Nanobody design against PTS fructose transporter subunit IIB

A histidine near the start of a helix, just past a loop of small residues, marked the binding site on the target, PTS fructose transporter subunit IIB from Fannyhessea vaginae. All structures and outcomes below were computed, not measured, so every reported effect on binding was a computational prediction.

Target sequence: MKILGITACTAGVAHTYMAQDAIIQEAKRRGFDVKVETQGMMGIENEIESEDLEGAQLLIVAADIGVENMDRFTDIPTYECGTNDVIAHITDIFDAALKLVN

Starting nanobody (VHH) sequence: QVQLQESGGGLVQPGGSLRLSCIASGRTSGIDAVGWFRQVPGKERTFVSGIDLINDRTYYVNSVKGRFTISRDRAKNTVYLQMNSLKPEDTAVYYCAAEDLRLASAYWGQGTQVTVSS

Predicted complex (target, then binder):
Amino acid sequence: MKILGITACTAGVAHTYMAQDAIIQEAKRRGFDVKVETQGMMGIENEIESEDLEGAQLLIVAADIGVENMDRFTDIPTYECGTNDVIAHITDIFDAALKLVN
Amino acid sequence: QVQLQESGGGLVQPGGSLRLSCIASGRTSGIDAVGWFRQVPGKERTFVSGIDLINDRTYYVNSVKGRFTISRDRAKNTVYLQMNSLKPEDTAVYYCAAEDLRLASAYWGQGTQVTVSS
Repeated sequence: MKILGITACTAGVAHTYMAQDAIIQEAKRRGFDVKVETQGMMGIENEIESEDLEGAQLLIVAADIGVENMDRFTDIPTYECGTNDVIAHITDIFDAALKLVN
Repeated sequence: QVQLQESGGGLVQPGGSLRLSCIASGRTSGIDAVGWFRQVPGKERTFVSGIDLINDRTYYVNSVKGRFTISRDRAKNTVYLQMNSLKPEDTAVYYCAAEDLRLASAYWGQGTQVTVSS
């Protein structure tokens, strides 16, 4: 299974990257392929490109602010939460998000 | 206002160790996370490690797992980065950053140079 993620927080420094790592590590623990874009103080990093959308079955958005360029993801099931949700409750977040996939 | 001061950088041989400190002063009670970042001249600043100060969970990029350990001393308002088994590719300016989600605020230190060279 291939998972995409986007993380963003209000200041765009610590929580953005901690949320990114949490999503990546849980996806790897479950044996999923994963790519997580950050939208932080340094701008968009590790950007999800059109090639990355191929075969992707789920998008997790862990954001405390509005996320840019969401029109890329009109055809993928999307689970939205805050950065602290994935930092503190990553297993529960994944279980809930996976219910959106067939 | 929060001020951060890094210390502990320096010149070390490959395989050596350093411990970085990030000392916070001022209105620190609202800080809920601290991260370490590093920057090589001409490249973007990248995340190295972070600690959630509410639950003490720690986070690491893959390239430093098993070699670096982030920790904190609550009484001293200090976050540490223990760096073991240092490699030349760890050479960078290291910055600590603190985040207060309630105030939507971030604070950065001025950086400390780490140089790993034979």

Numbering ran sequentially along each chain, without an antibody scheme. Each candidate changed the binder in the running best, initially the starting nanobody.

The first candidate was p.Glu99Leu + p.Leu101Lys, both in CDR3. Glu99 had hydrogen-bonded to the backbone of target Ala14 and His15 and to the His15 side chain, against which Leu101 also rested. The pair likely made a much looser binder than the running best. No reliable placement on the target emerged, plausibly because leucine could not accept those hydrogen bonds, though the lysine may have contributed.

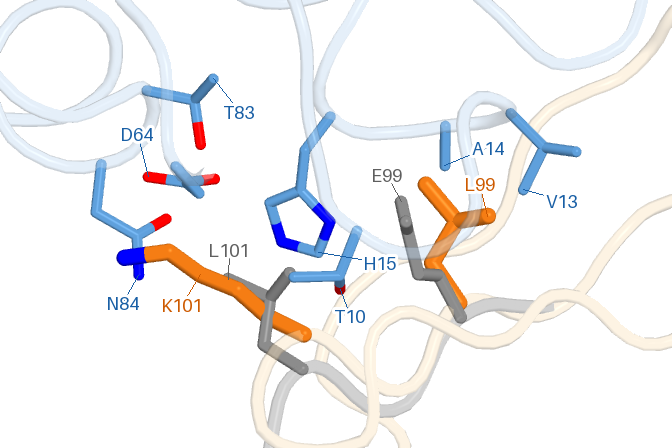
The p.Glu99Leu + p.Leu101Lys variant laid onto the earlier pose near target Ala14 and His15, with old side chains gray, new ones orange and target residues blue. The close-ups each come from a single predicted structure, whose polar contacts are dashed; the discussion ignores those that don't recur across predictions.

In p.Arg57Ile + p.Glu99Ser, the same glutamate changed along with CDR2 Arg57, which had hydrogen-bonded to the backbone of target Ile87 and Ala88. Predicted affinity fell relative to the running best. The binding mode became uncertain; serine was probably a poor substitute for a carboxylate at the helix start.

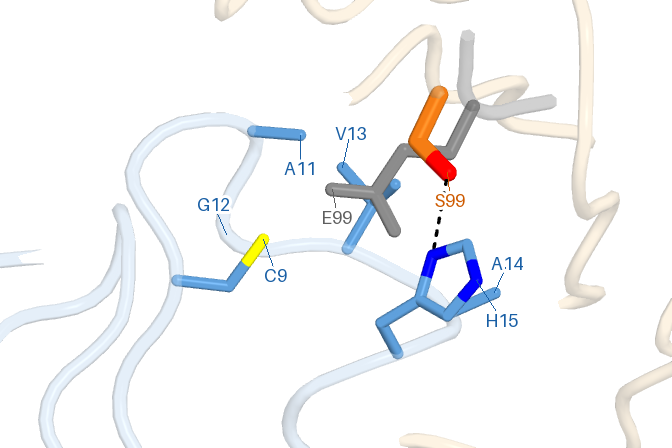
The p.Glu99Ser change beside target Val13, Ala14 and His15.

Candidate p.Arg57Glu + p.Glu99Arg exchanged the charges at those two hydrogen-bonding positions. It was modelled as a worse binder than the running best and had no dependable pose. A helix's amino-terminal end carries a partial positive charge, which may have disfavored arginine at 99.

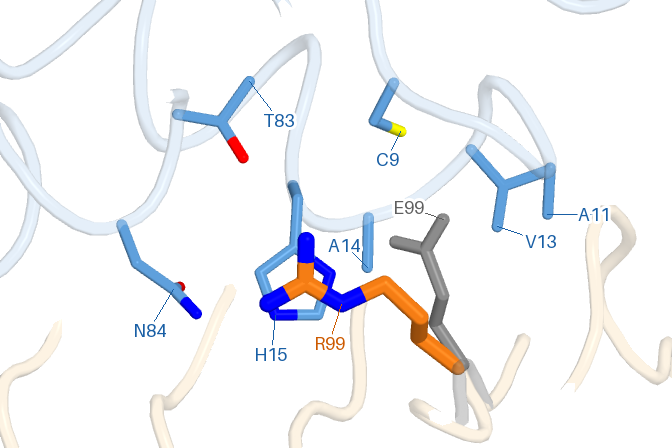
The p.Glu99Arg change, laid onto the earlier pose, near target Ala14 and His15.

Candidate p.Glu99Asp + p.Leu101Met altered the two CDR3 residues that met target His15. Its computed effect was to improve binding greatly, and it became the running best. Asp99 kept the glutamate's hydrogen bonds and added one to the backbone of target Val13, while Met101 reached target Cys9 and Ala11 as well as His15. Binder Ser105 gained a backbone hydrogen bond with target Ala11, and framework Lys65 traded its bond to target Gln25 for a salt bridge with Asp21. The shorter acid probably capped the helix more snugly while flexible methionine fitted alongside, but their contributions were not separated.

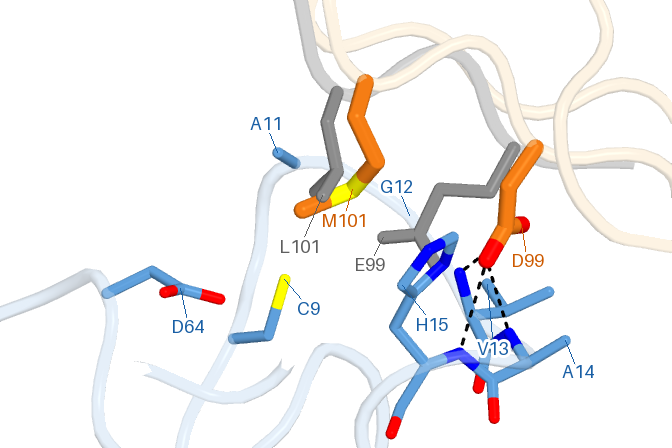
The p.Glu99Asp + p.Leu101Met changes among target Cys9, Ala11, Val13 and His15.

In p.Asp99Ser + p.Met101Glu, the residues bonded to the helix start and lying against target Cys9, Ala11 and His15 changed again. Predicted binding was greatly diminished, with no settled pose. An acid at 101 apparently could not replace the one at 99.

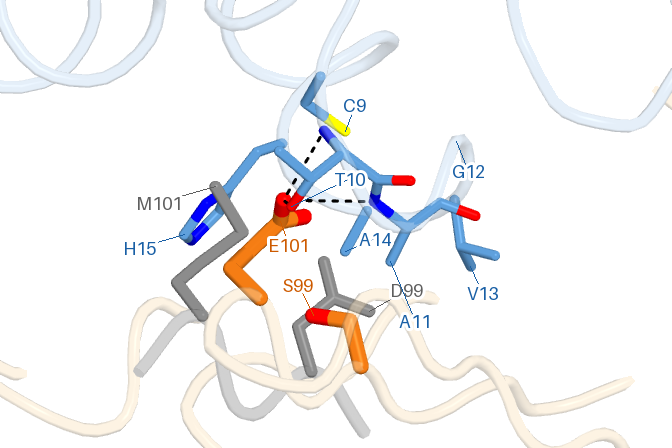
The p.Asp99Ser + p.Met101Glu changes near target Cys9, Ala11 and His15.

Candidate p.Asn55Gly + p.Tyr59Asn lay in CDR2. Asn55 had grazed target Ile87 and Ala88, whereas Tyr59 had covered target Met18, Asp21, Ala22 and Ile87, hydrogen-bonding to the Ile87 backbone. The pair likely made a far looser binder. The complex could not be modelled with confidence, perhaps because a small polar side chain could not cover that largely nonpolar patch.

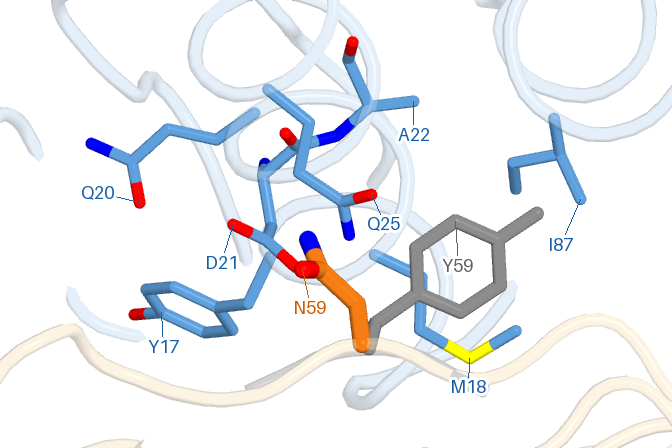
The p.Tyr59Asn change, laid onto the earlier pose, near target Met18, Asp21, Ala22 and Ile87.

Candidate p.Gly50Asp + p.Tyr59Phe changed the same tyrosine and a CDR2 glycine that had only brushed target Met18. Expected affinity fell sharply. The binder shifted, with Asp50 against target Ala14 and Met18 and Phe59 retaining only target Asp21. Forcing a charge against nonpolar residues was a plausible cause.

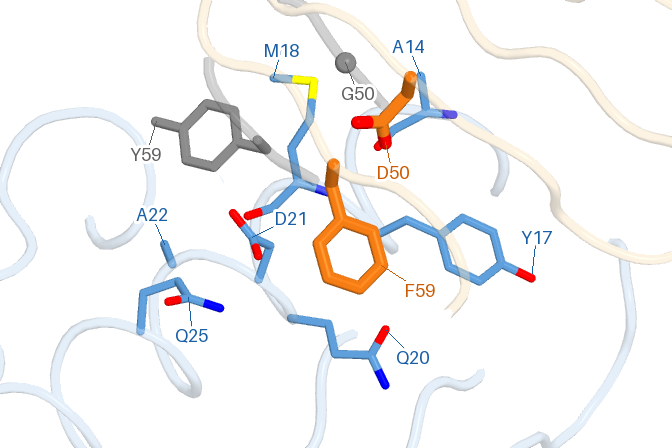
The p.Gly50Asp + p.Tyr59Phe changes near target Ala14, Met18 and Asp21.

In p.Asp52Thr + p.Ser105Arg, CDR2 Asp52 had rested on target Ile87, and CDR3 Ser105 had shared a backbone hydrogen bond with target Ala11. The variant was a much worse binder in the model. Thr52 touched target Met18 instead, Arg105 hardly reached Ala11, and binder Tyr60 lost a backbone bond to target Asp21. Together these suggested a less well seated binder.

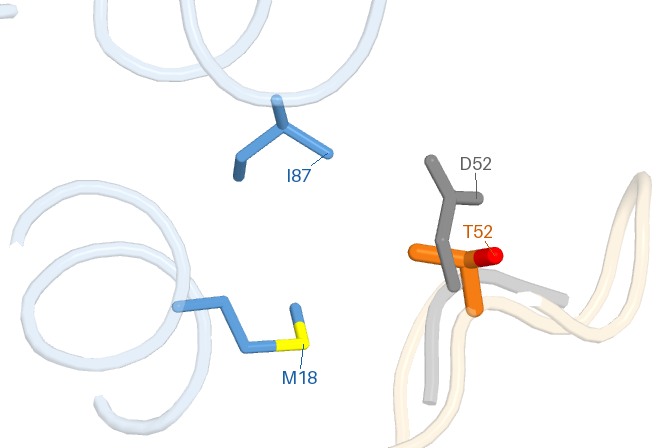
The p.Asp52Thr change with target Met18 and Ile87.

Candidate p.Thr58Ser + p.Ala106Leu changed a CDR2 threonine at the fringe of target Gln25 and a CDR3 alanine lying on target Gly12 and Val13. Its predicted effect was to reduce binding greatly. No trustworthy pose was found, and the old contacts did not explain why.

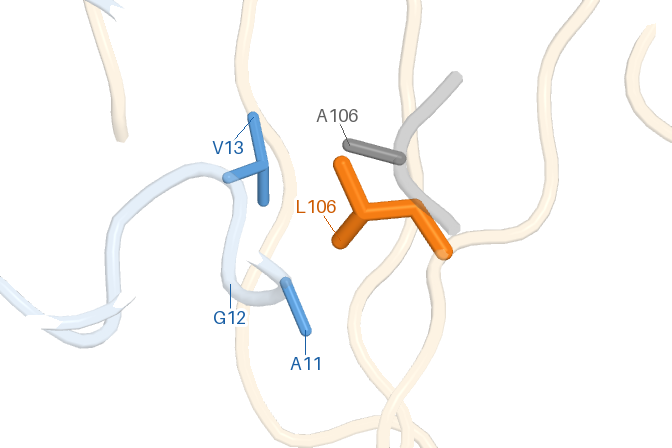
The p.Ala106Leu change beside target Ala11, Gly12 and Val13.

Candidate p.Asp52Glu + p.Asn55Val altered the aspartate on target Ile87 and the asparagine skimming Ile87 and Ala88. Computed binding was diminished. Glu52 still met Ile87, but Val55 made no lasting contact, and the salt bridge from binder Lys65 to target Asp21 disappeared. The longer acid may have nudged the binder out of place.

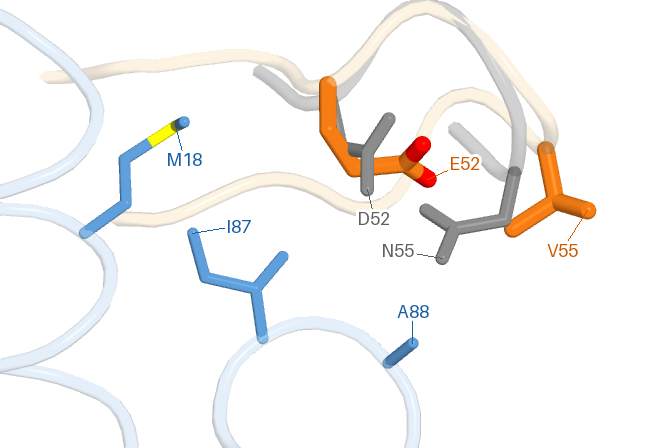
The p.Asp52Glu + p.Asn55Val changes near target Ile87 and Ala88.

In p.Asp32Ser + p.Met101Thr, CDR1 Asp32 had lightly touched target His15, and Met101 had spanned target Cys9, Ala11 and His15. The pair likely made a much looser binder, whose placement was unresolved. Short, branched threonine may have lacked methionine's reach, although the loss of an acid near His15 could also have mattered.

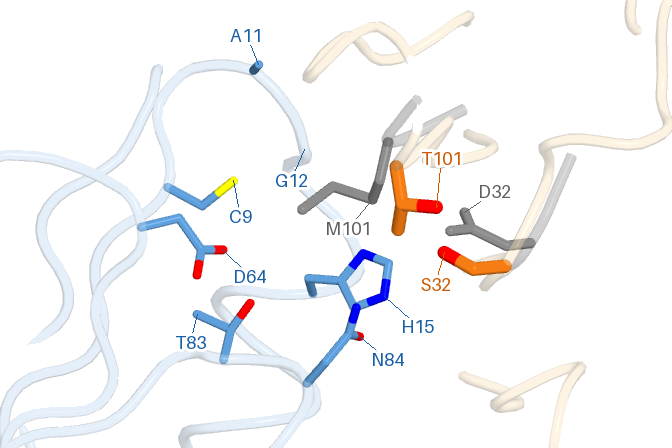
The p.Asp32Ser + p.Met101Thr changes near target Cys9, Ala11 and His15.

Candidate p.Tyr59Phe + p.Ala104Phe removed the hydroxyl from the tyrosine bonded to target Ile87 and enlarged a CDR3 alanine resting on target Ala11. Predicted affinity rose, and this became the running best. Phe59 kept all the tyrosine's packing without its hydrogen bond, and Phe104 stayed on Ala11. Binder Lys65 regained its bond to target Gln25, while Ser105 lost its backbone bond. Nonpolar coverage seemed to outweigh the lost bonds, and the result pointed to Asp50 as the likelier problem in the earlier Phe59 candidate.

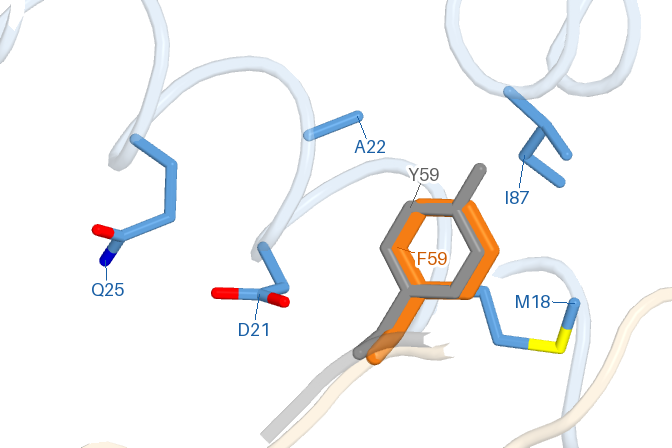
The p.Tyr59Phe change with target Met18, Asp21, Ala22 and Ile87.

In p.Arg57Leu + p.Ala106Phe, Arg57 had bonded to the backbone of target Ile87 and Ala88, and Ala106 by then touched only target Val13. The variant was a better binder by prediction and took over as the running best. Leu57 made only glancing contact, but Phe106 spread across target Gly12, Val13 and Met41. The added nonpolar contact probably drove the gain; since the leucine variant at 106 had fared badly, shape may have mattered too. Arg57 appeared dispensable, pointing to position 99 in the earlier candidates that changed both.

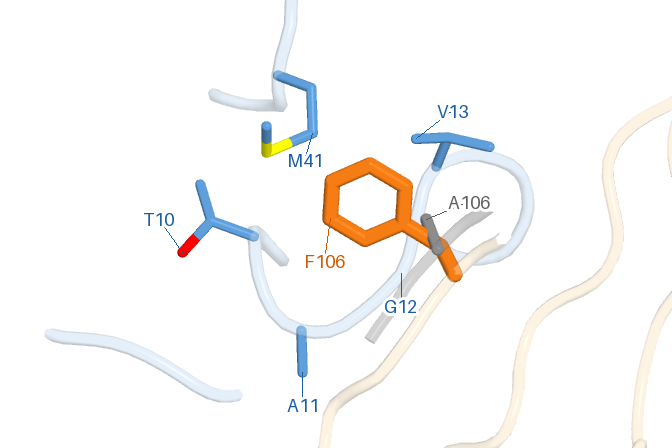
The p.Ala106Phe change with target Gly12, Val13 and Met41.

Candidate p.Ile51Phe + p.Asp52Glu enlarged two CDR2 neighbors, one just touching target Met18 and the other resting on target Ile87. Its modelled effect was to reduce binding substantially. Phe51 stayed peripheral and Glu52 met both Met18 and Ile87, but binder Asp32 lost the hydrogen bond it had by then formed with target His15. The extra bulk may have displaced nearby CDR1.

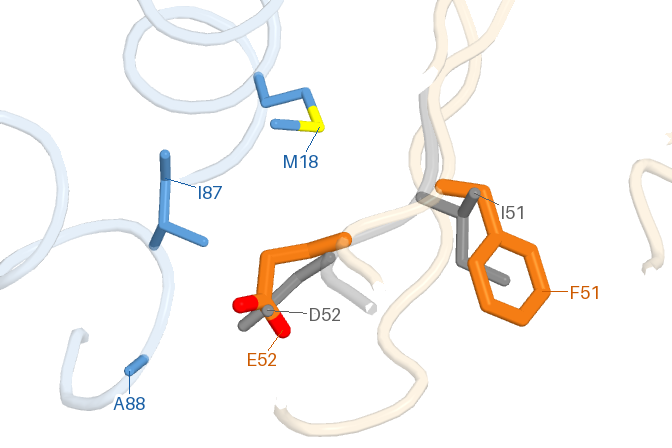
The p.Ile51Phe + p.Asp52Glu changes near target Met18 and Ile87.

Candidate p.Asp32Asn + p.Asp52Val neutralized the aspartates that bonded to target His15 and lay on target Ile87. Expected binding was sharply diminished, and no convincing pose remained. Asparagine may have been a weaker partner for the histidine; the contacts did not explain why position 52 would prefer aspartate beside a nonpolar residue.

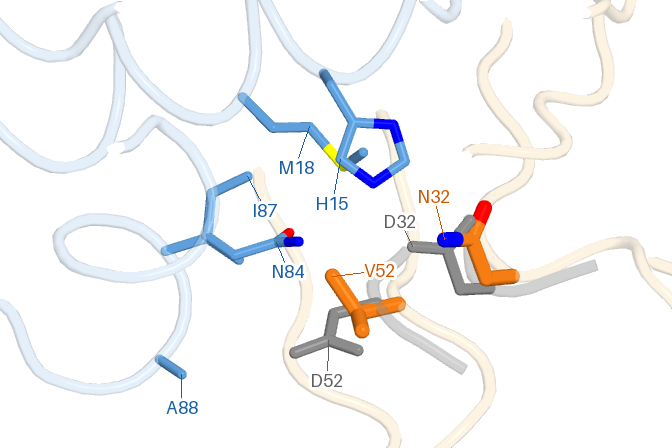
The p.Asp32Asn + p.Asp52Val changes near target His15 and Ile87.

Candidate p.Phe59Tyr + p.Met101Glu restored the hydroxyl on the ring covering target Met18, Asp21, Ala22 and Ile87 and replaced the methionine on target Cys9, Ala11 and His15. It likely made a far looser binder. Tyr59 kept only Met18 and Ala22, Glu101 had no stable contact, and binder Asp32 lost its bond to His15. Since tyrosine had served in earlier designs, a charge on the methionine's largely nonpolar patch was the likelier cause.

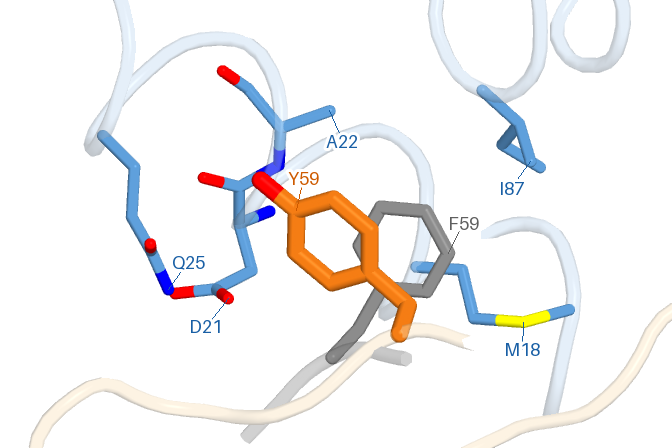
The p.Phe59Tyr change with target Met18, Asp21, Ala22 and Ile87.

The best design overall carried p.Arg57Leu + p.Tyr59Phe + p.Glu99Asp + p.Leu101Met + p.Ala104Phe + p.Ala106Phe. It had a confidently modelled interface and was predicted to bind far better than the start.

Final sequence: QVQLQESGGGLVQPGGSLRLSCIASGRTSGIDAVGWFRQVPGKERTFVSGIDLINDLTFYVNSVKGRFTISRDRAKNTVYLQMNSLKPEDTAVYYCAADDMRLFSFYWGQGTQVTVSS

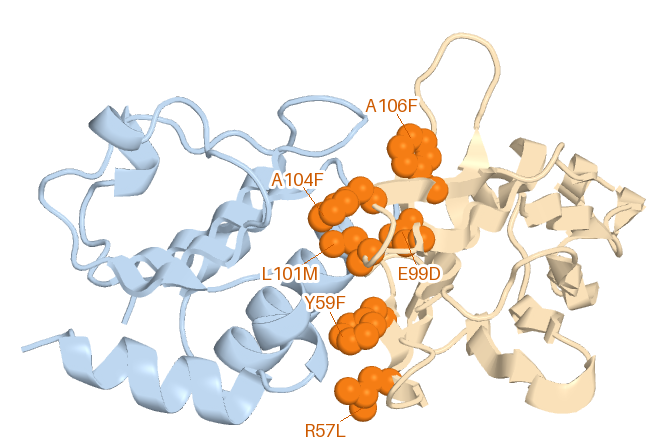
The whole final complex, with the target pale blue, the binder pale orange and side chains differing from the start as orange spheres.

The predictions favored a short acid at binder position 99, bonded to target His15 and the backbone from Val13 to His15, with binder Asp32 as another partner for the histidine. Around these they favored nonpolar side chains: methionine at 101 on target Cys9 and Ala11, and phenylalanine at 104 on target Ala11, at 106 on target Val13 and Met41, and at 59 on target Met18, Ala22 and Ile87. Framework Phe37, Phe47 and Trp108 covered target Val13, Tyr17, Met18 and Met42 between them, while binder Lys65 paired with target Asp21 and Gln25. The predictions disfavored losing the acid at 99, placing charged or short polar residues at 101, shrinking the ring at 59, putting an acid at 50, and replacing Asp32 or Asp52. Because changes always came in pairs, each single-position preference remained an inference.